# Minibinder substitutions against a Lachnospiraceae helix-turn-helix protein

The target is a DNA-binding helix-turn-helix protein from Lachnospiraceae.

Target sequence: MKERYSMEKNFGTRVRQARHKAGLTQAALAEKLNLDETTISRIENGSQATSFATMLNFSEALDVKFDYLICDYLDDSIHSKDPINAEILDMITPLPDNYKRLIRDNIRQLLEKIPPEMGEK

Starting binder: MSLKDEFLRIASLLVSQARRNLKSGRPLERFDFMFYPDDGSPPIRIRTEEDVDRFARYLLEEAEEIRKQ

Folding the sequences together gives this model.
Amino acid sequence: MKERYSMEKNFGTRVRQARHKAGLTQAALAEKLNLDETTISRIENGSQATSFATMLNFSEALDVKFDYLICDYLDDSIHSKDPINAEILDMITPLPDNYKRLIRDNIRQLLEKIPPEMGEK
Amino acid sequence: MSLKDEFLRIASLLVSQARRNLKSGRPLERFDFMFYPDDGSPPIRIRTEEDVDRFARYLLEEAEEIRKQ
Repeated sequence: MKERYSMEKNFGTRVRQARHKAGLTQAALAEKLNLDETTISRIENGSQATSFATMLNFSEALDVKFDYLICDYLDDSIHSKDPINAEILDMITPLPDNYKRLIRDNIRQLLEKIPPEMGEK
Repeated sequence: MSLKDEFLRIASLLVSQARRNLKSGRPLERFDFMFYPDDGSPPIRIRTEEDVDRFARYLLEEAEEIRKQ
């Protein structure tokens, strides 16, 4: 039961973040989902689990992609947790392969000029 | 993309992650915690390849509950 109560980087944290972005109170979200407000509070703080079908209801109510709500359970190498990274993927996905390679090569050149620790200065 | 299609894509990623965790010996407790069924069924614990198959079937059953939209 330790994992249930130590739910950092879990579904509940993502729900809370999405709810705040949507400007909804826990009570308002509960009304949209036909749930008790205490159920929302328990899910958000990780003291109550839920099914995947119920997780999809949260995705719809909060108008966020399901990926955002569950990405903490996936390896970062395949799935972006960052909205900016997701936007970049959306921009390049429809492009022909030759343009994707061009963009990749330009990104590589830019990154060679920016030291990894530069972001803290 | 429909809600069911989005769910099935994510379900595939979750099954793949469960299999990777099993092979690597990483803690599987995150999936145990995450997969408590609403109907009072025991939680799905992933300790063997058979458990991964059981998890995949559970996700497919959940997908069938998603309505056409």

All structures and binding changes here are computed predictions, not experimental observations.

## The binder's first helix and central loop

Consider Ile10Lys/Phe35Leu, in the binder's first helix and central loop respectively. The starting design, which is the current lead, has no reliable placement on the target, so neither original residue has known contacts. Predicted affinity is lowered. The variant cannot be placed reliably either, leaving the cause unclear.

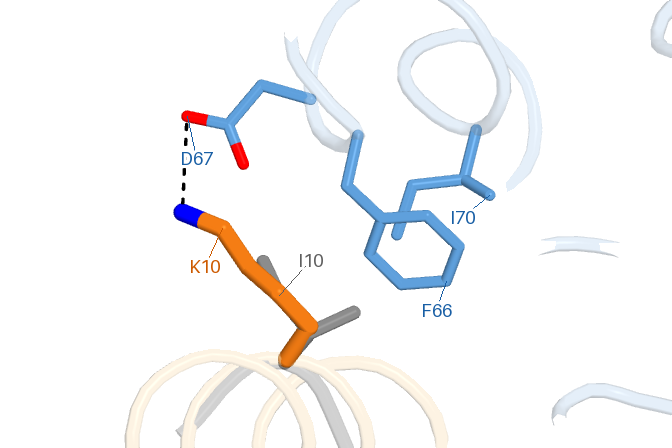
Ile10Lys near target Phe66, Asp67 and Ile70, with the old binder overlaid on the new pose; close-ups show old side chains in gray, new ones in orange and target residues in blue. The close-ups each come from a single predicted structure, whose polar contacts are dashed; the text goes by what most predictions agree on, which may be fewer bonds.

The Arg26Tyr/Phe33Asp variant changes two loop residues with no established partners. Its modelled binding is about the same as the current lead's. Tyr26 makes no lasting contact and Asp33 only grazes target Ala49, apparently too little to matter.

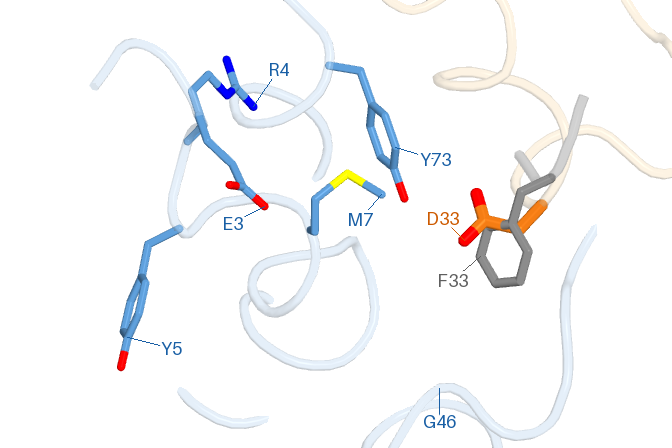
Phe33Asp, with target residues including Tyr5, Met7 and Tyr73.

Phe33Ile/Gln69Asp revisits that loop position and changes the binder's C-terminal residue, again without contacts to go on. The model suggests that recognition of the target is essentially unaffected, and the binding mode remains uncertain.

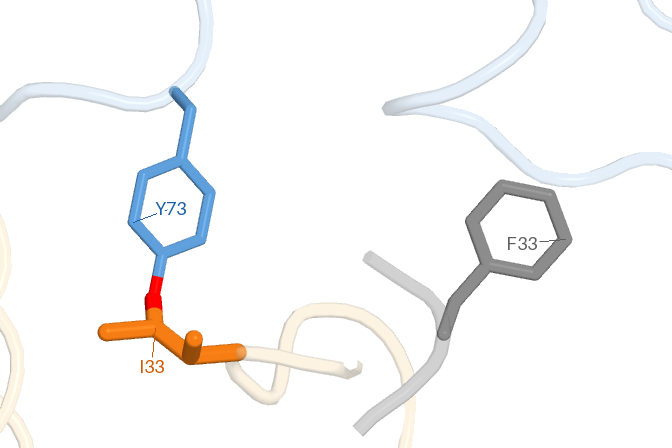
Phe33Ile beside target Tyr73, with the old binder overlaid on the new pose.

Take Leu14Arg/Arg30Asn, which puts a charge on the first helix and removes one from the loop, at positions whose partners are undefined. Computed affinity falls relative to the current lead. With no trustworthy complex, neither substitution can be singled out.

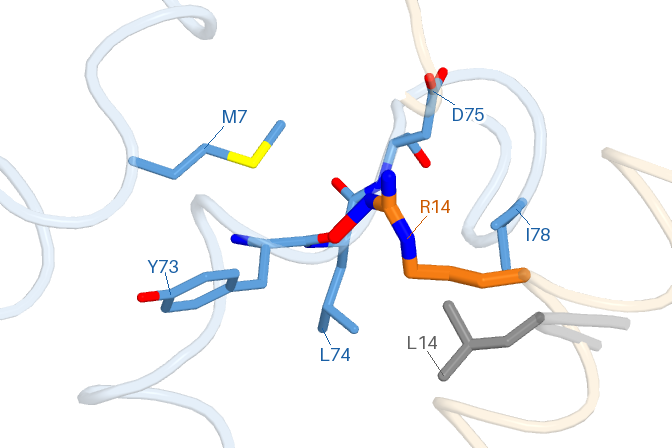
Leu14Arg near target Tyr73, Leu74 and Asp75, with the old binder overlaid on the new pose.

Glu6Arg/Met34Leu reverses a first-helix charge and swaps a flexible loop side chain for a branched one. Neither old residue has assignable contacts. Predicted binding is inferior, and the still uncertain docking offers no explanation.

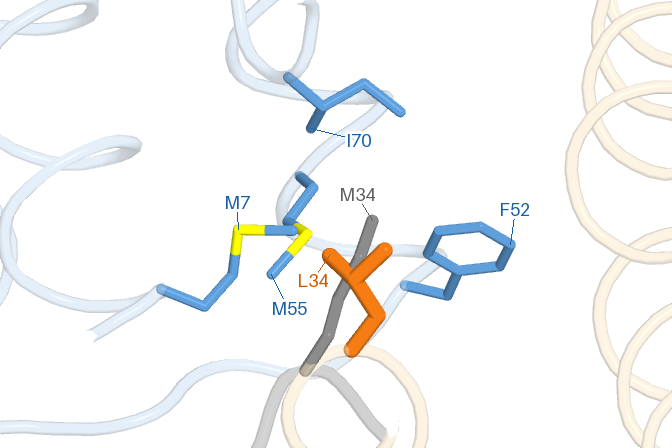
Met34Leu near target Phe52, Met55 and Ile70, with the old binder overlaid on the new pose.

Arg30Leu/Phe35Asp alters two loop positions, also without known partners. According to the model, recognition hardly changes. The binder remains poorly placed, so this says little about what either position tolerates in a defined interface.

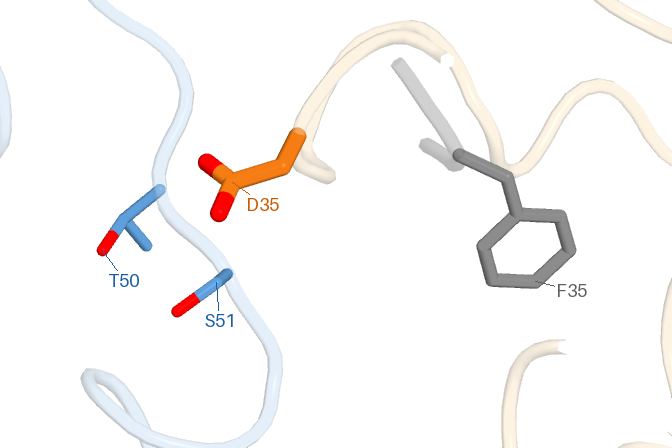
Phe35Asp beside target Thr50 and Ser51, with the old binder overlaid on the new pose.

Next is Leu13Ser/Phe35Tyr, adding hydroxyls to the first helix and loop at sites with unresolved contacts. Expected affinity is lowered, and no dependable structure shows why. The starting design is still the current lead.

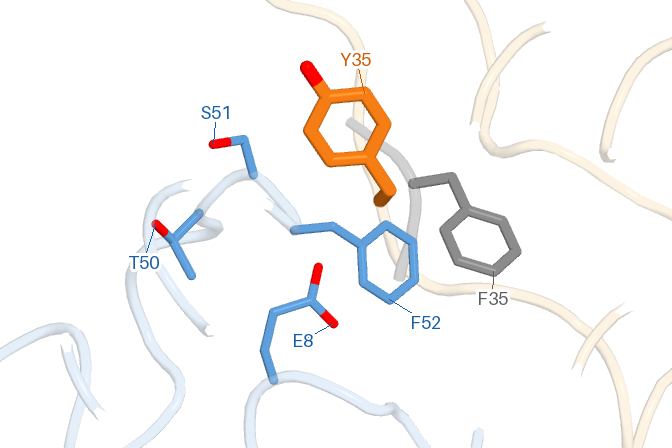
Phe35Tyr with target Glu8, Thr50, Ser51 and Phe52.

The Leu3Arg/Tyr36Ser variant changes the start of the first helix and shrinks a loop residue, neither of which has defined contacts. Its predicted binding is superior, and it becomes the current lead.

Binder Arg3 lies against target Leu56 and Glu60, forming a salt bridge with Glu60 and a hydrogen bond to Asn57. Binder Ser36 makes a backbone-to-backbone hydrogen bond with target Thr50. Arginine suits this mixed surface, with a hydrocarbon stem for the leucine and a charged tip for the glutamate, while the smaller serine may let the loop approach. The trial cannot separate their contributions.

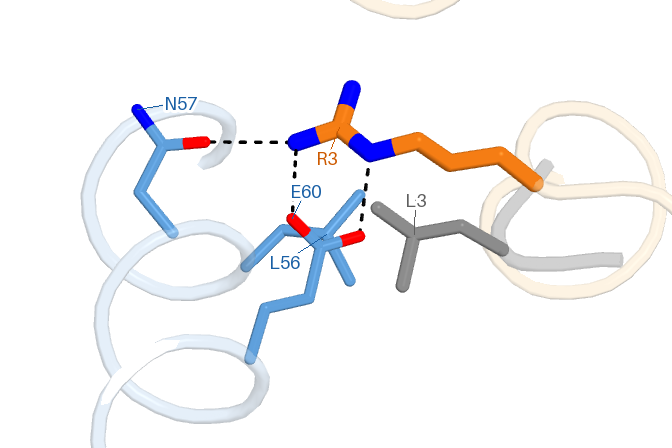
Leu3Arg against target Leu56, Asn57 and Glu60.

## The loop along target Thr50 and Tyr73

In Phe31Leu/Asp32Pro, the binder's original Phe31 rests on target Tyr73, while Asp32 has no consistent partner. The model suggests little effect on recognition, and the current lead stays. Leu31 lets go of Tyr73 and Pro32 takes up contact with it, so one nonpolar contact may simply replace another.

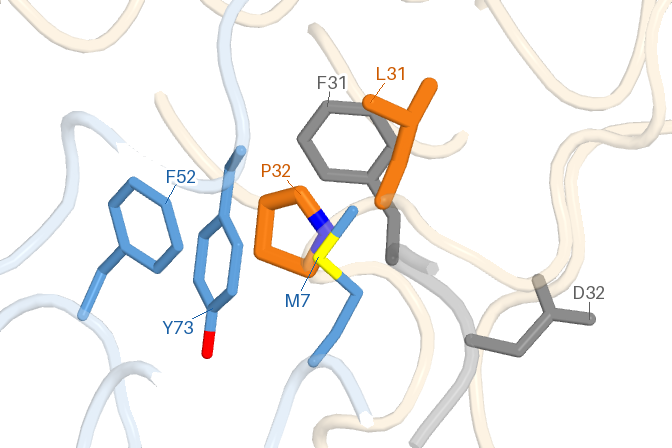
Phe31Leu/Asp32Pro near target Met7, Phe52 and Tyr73, with the old binder overlaid on the new pose.

Consider Met34Pro/Ser41Gly. Binder Met34 sits against target Phe11, Met55 and Tyr73 and hydrogen-bonds backbone to backbone with Thr50, whereas binder Ser41 makes no persistent contact. Predicted affinity is raised, and both substitutions are carried forward.

Pro34 keeps all those contacts, and Gly41 brushes target Ala49. The binder also shifts, bringing its Phe33 onto target Tyr73 and its Asp39 into hydrogen bonds with the backbone and side chain of target Ser51. Proline can accept a hydrogen bond through its carbonyl while presenting a nonpolar ring. It may stiffen the loop, while glycine may ease a nearby turn.

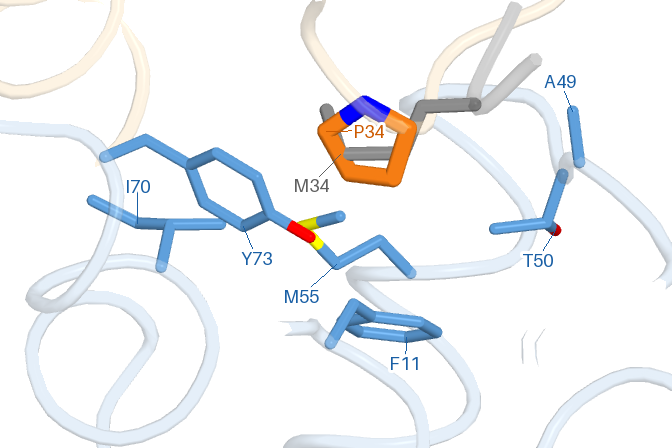
Met34Pro among target Phe11, Thr50, Met55 and Tyr73.

Ser36Pro/Tyr58Leu pairs a loop substitution with one in the binder's second helix. Ser36 shares backbone hydrogen bonds with target Thr50 and Ser51, and Tyr58 contacts target Phe52 and hydrogen-bonds to its backbone. Modelled binding is inferior to the current lead's.

Neither replacement holds a contact, and the binder moves. Its Pro34 loses target Phe11, Tyr73 and the Thr50 hydrogen bond, although its Leu14 gains target Ile70 and its Phe33 gains target Phe52. Proline has no backbone NH and restricts chain geometry, so disrupted backbone pairing at position 36 is a plausible cause, though not an isolated one.

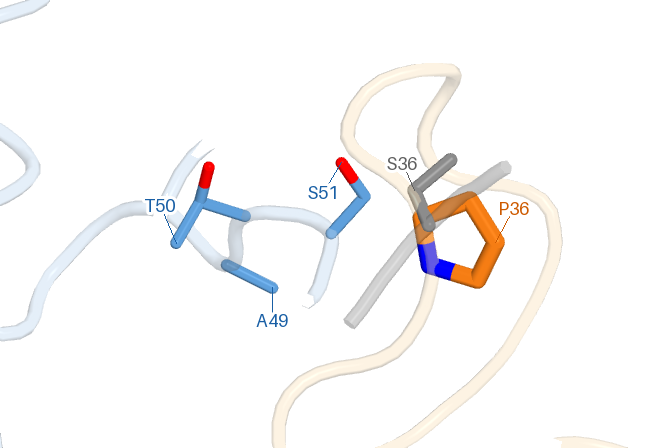
Ser36Pro beside target Ala49, Thr50 and Ser51.

## The helices and loop around target Phe52

Phe7Ala/Glu29Asp trims a first-helix ring that leans on target Phe52 and shortens a loop residue with no regular contact. The model suggests enhanced recognition, making this the current lead.

Ala7 touches target Leu56, Asp29 remains unengaged, and binder Phe31 gains target Met7. Binder Arg3 loses its packing on target Leu56, and two hydrogen bonds disappear, from binder Arg20 to target Ser77 and from binder Ser36 to target Ser51. The contacts alone do not explain the gain, though a small residue at position 7 may let the helix sit more comfortably.

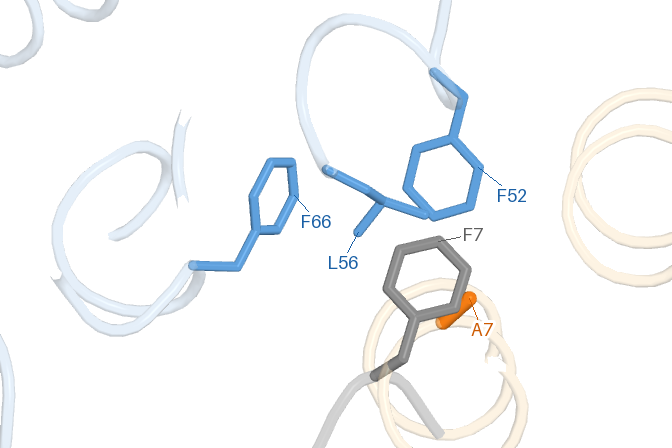
Phe7Ala near target Phe52, Leu56 and Phe66.

Now take Phe33Met/Gly40Leu in the loop. Phe33 lies against target Tyr73, and Gly40 makes a backbone hydrogen bond with target Ala49. Relative to the current lead, computed affinity is lowered.

Met33 has no stable partner, and Leu40 trades the hydrogen bond for packing on target Gln48. Binder Ala7 gains target Phe52, but binder Leu14 loses it, and binder Phe31 leaves target Met7. Losing the aromatic contact could matter now that the loop is seated, and leucine may resist a backbone shape that glycine allows.

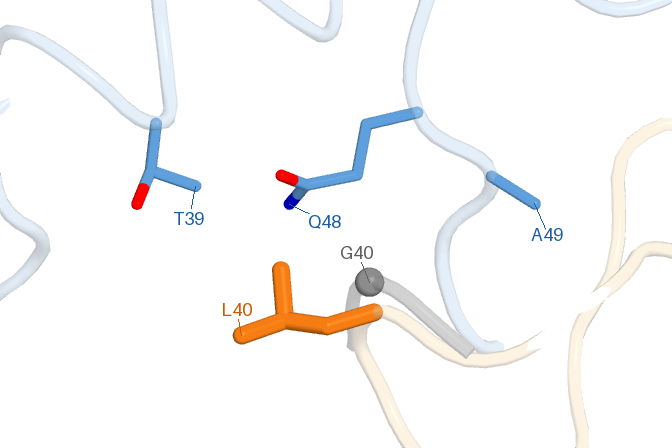
Gly40Leu near target Thr39, Gln48 and Ala49.

Ala7Arg/Arg9Leu changes two first-helix residues: Ala7 touches target Leu56, and Arg9 forms a salt bridge with target Asp67. Set against the current lead, its predicted binding is far inferior.

Arg7 still touches target Leu56, but Leu9 engages nothing and the salt bridge is gone. Binder Ile66 also loses target Leu56. Binder Ser36 regains its hydrogen bond with target Ser51, and binder Glu6 no longer sits near the like-charged target Asp67, yet these do not compensate. The missing salt bridge, renewed bulk at position 7, or both may be responsible.

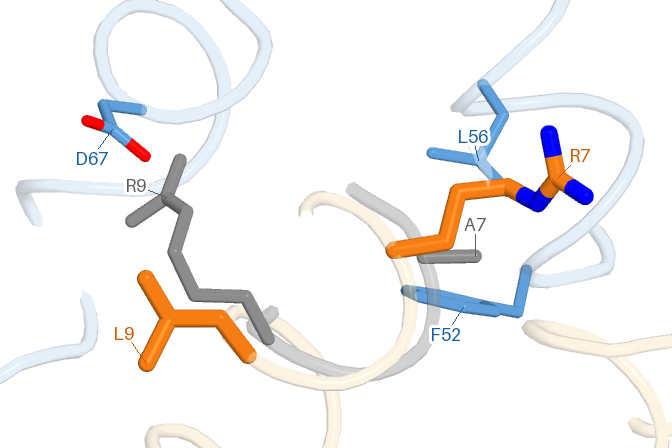
Ala7Arg/Arg9Leu with target Phe52, Leu56 and Asp67.

Ile10Leu/Arg54Glu/Tyr58Asp spans both binder helices. Ile10 contacts target Phe52, Phe66, Asp67 and Ile70, Arg54 has no lasting partner, and Tyr58 holds target Phe52 through packing and a hydrogen bond to its backbone. The model suggests enhanced recognition, and all three substitutions enter the current lead.

Leu10 keeps every partner except Phe52, while Glu54 and Asp58 make no consistent contacts. Binder Leu14, Phe31 and Phe33 gain target Leu74, Tyr73 and Phe52 respectively. Binder Ala7 loses target Leu56, binder Phe31 loses target Met7, and binder Arg26 loses a salt bridge with target Asp75. Better overall nonpolar packing may explain the result. Tyr58 appears dispensable here, which points further toward Pro36 as the problem in Ser36Pro/Tyr58Leu.

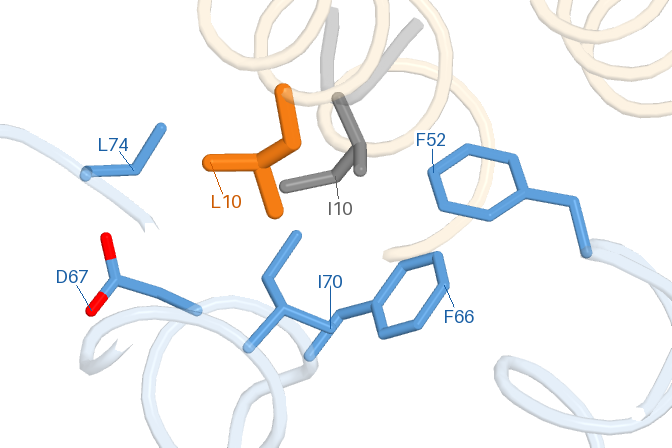
Ile10Leu among target Phe52, Phe66, Asp67, Ile70 and Leu74.

Consider Asp32Val/Glu50Ala, which removes two acidic side chains. Loop residue Asp32 only skims target Tyr73, and second-helix Glu50 has no regular target contact. Predicted affinity is sharply lowered, so the current lead stands.

Binder Val32 and Pro43 now touch target Met7, binder Arg3 hydrogen-bonds to target Asn57, and Ala50 stays unengaged. However, binder Leu14 loses target Phe52 and Leu74, and binder Phe33 loses target Phe52. Peripheral contacts seem to come at the expense of central packing. Since the Pro32 variant was tolerated earlier, losing aspartate is not necessarily the cause.

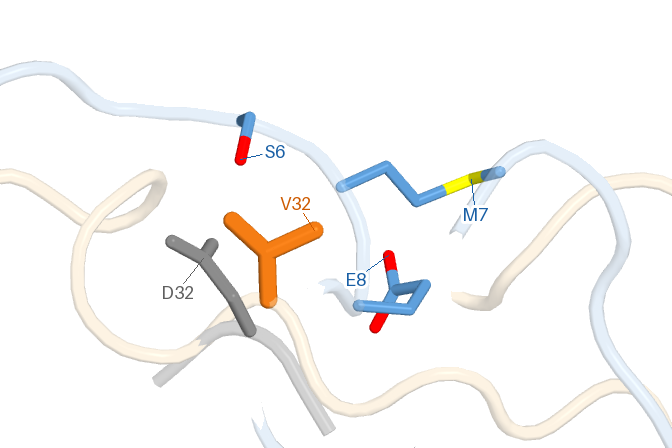
Asp32Val near target Ser6, Met7 and Glu8, with the old binder overlaid on the new pose.

## The interface as a whole

The best design carries Leu3Arg/Phe7Ala/Ile10Leu/Glu29Asp/Met34Pro/Tyr36Ser/Ser41Gly/Arg54Glu/Tyr58Asp. It is predicted to bind far better than the start, with a confidently modelled interface.

Final binder: MSRKDEALRLASLLVSQARRNLKSGRPLDRFDFPFSPDDGGPPIRIRTEEDVDEFARDLLEEAEEIRKQ

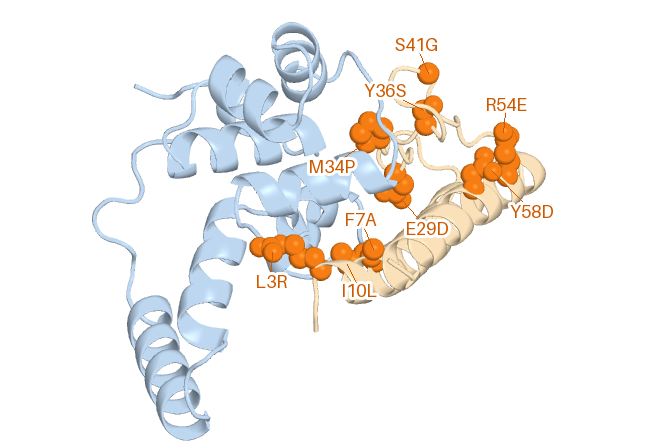
The final complex, with the target pale blue, the binder pale orange and side chains that differ from the start as orange spheres.

The predictions favor nonpolar coverage of target Phe52 and its neighbors. Binder Ala11, Leu14, Phe33, Phe35, Leu59, Ala63 and Ile66 surround that ring, while binder Leu10, Leu13 and Leu14 together cover target Phe66, Ile70 and Leu74. In the binder's loop, Phe31, Phe33 and Pro34 meet target Tyr73, and the latter two also reach target Met55.

They also favor backbone pairing from binder Pro34, Ser36 and Gly40 to target Ala49, Thr50 and Ser51. Acidic binder residues add hydrogen bonds, Asp39 to target Ser51 and Thr54, and Glu62 to the backbone of target Phe52 and Ala53. Arginines suit the acidic rim, with binder Arg3 against target Glu60, and binder Arg9 and Arg20 forming salt bridges with target Asp67 and Asp75.

Because every trial combines substitutions, the cautions for single positions are inferences. The predictions favor keeping binder position 7 small, Arg9 charged, Phe33 aromatic and Gly40 unchanged. They argue against positive charges at binder positions 10 and 14, proline at 36, and new edge contacts that cost packing on target Phe52.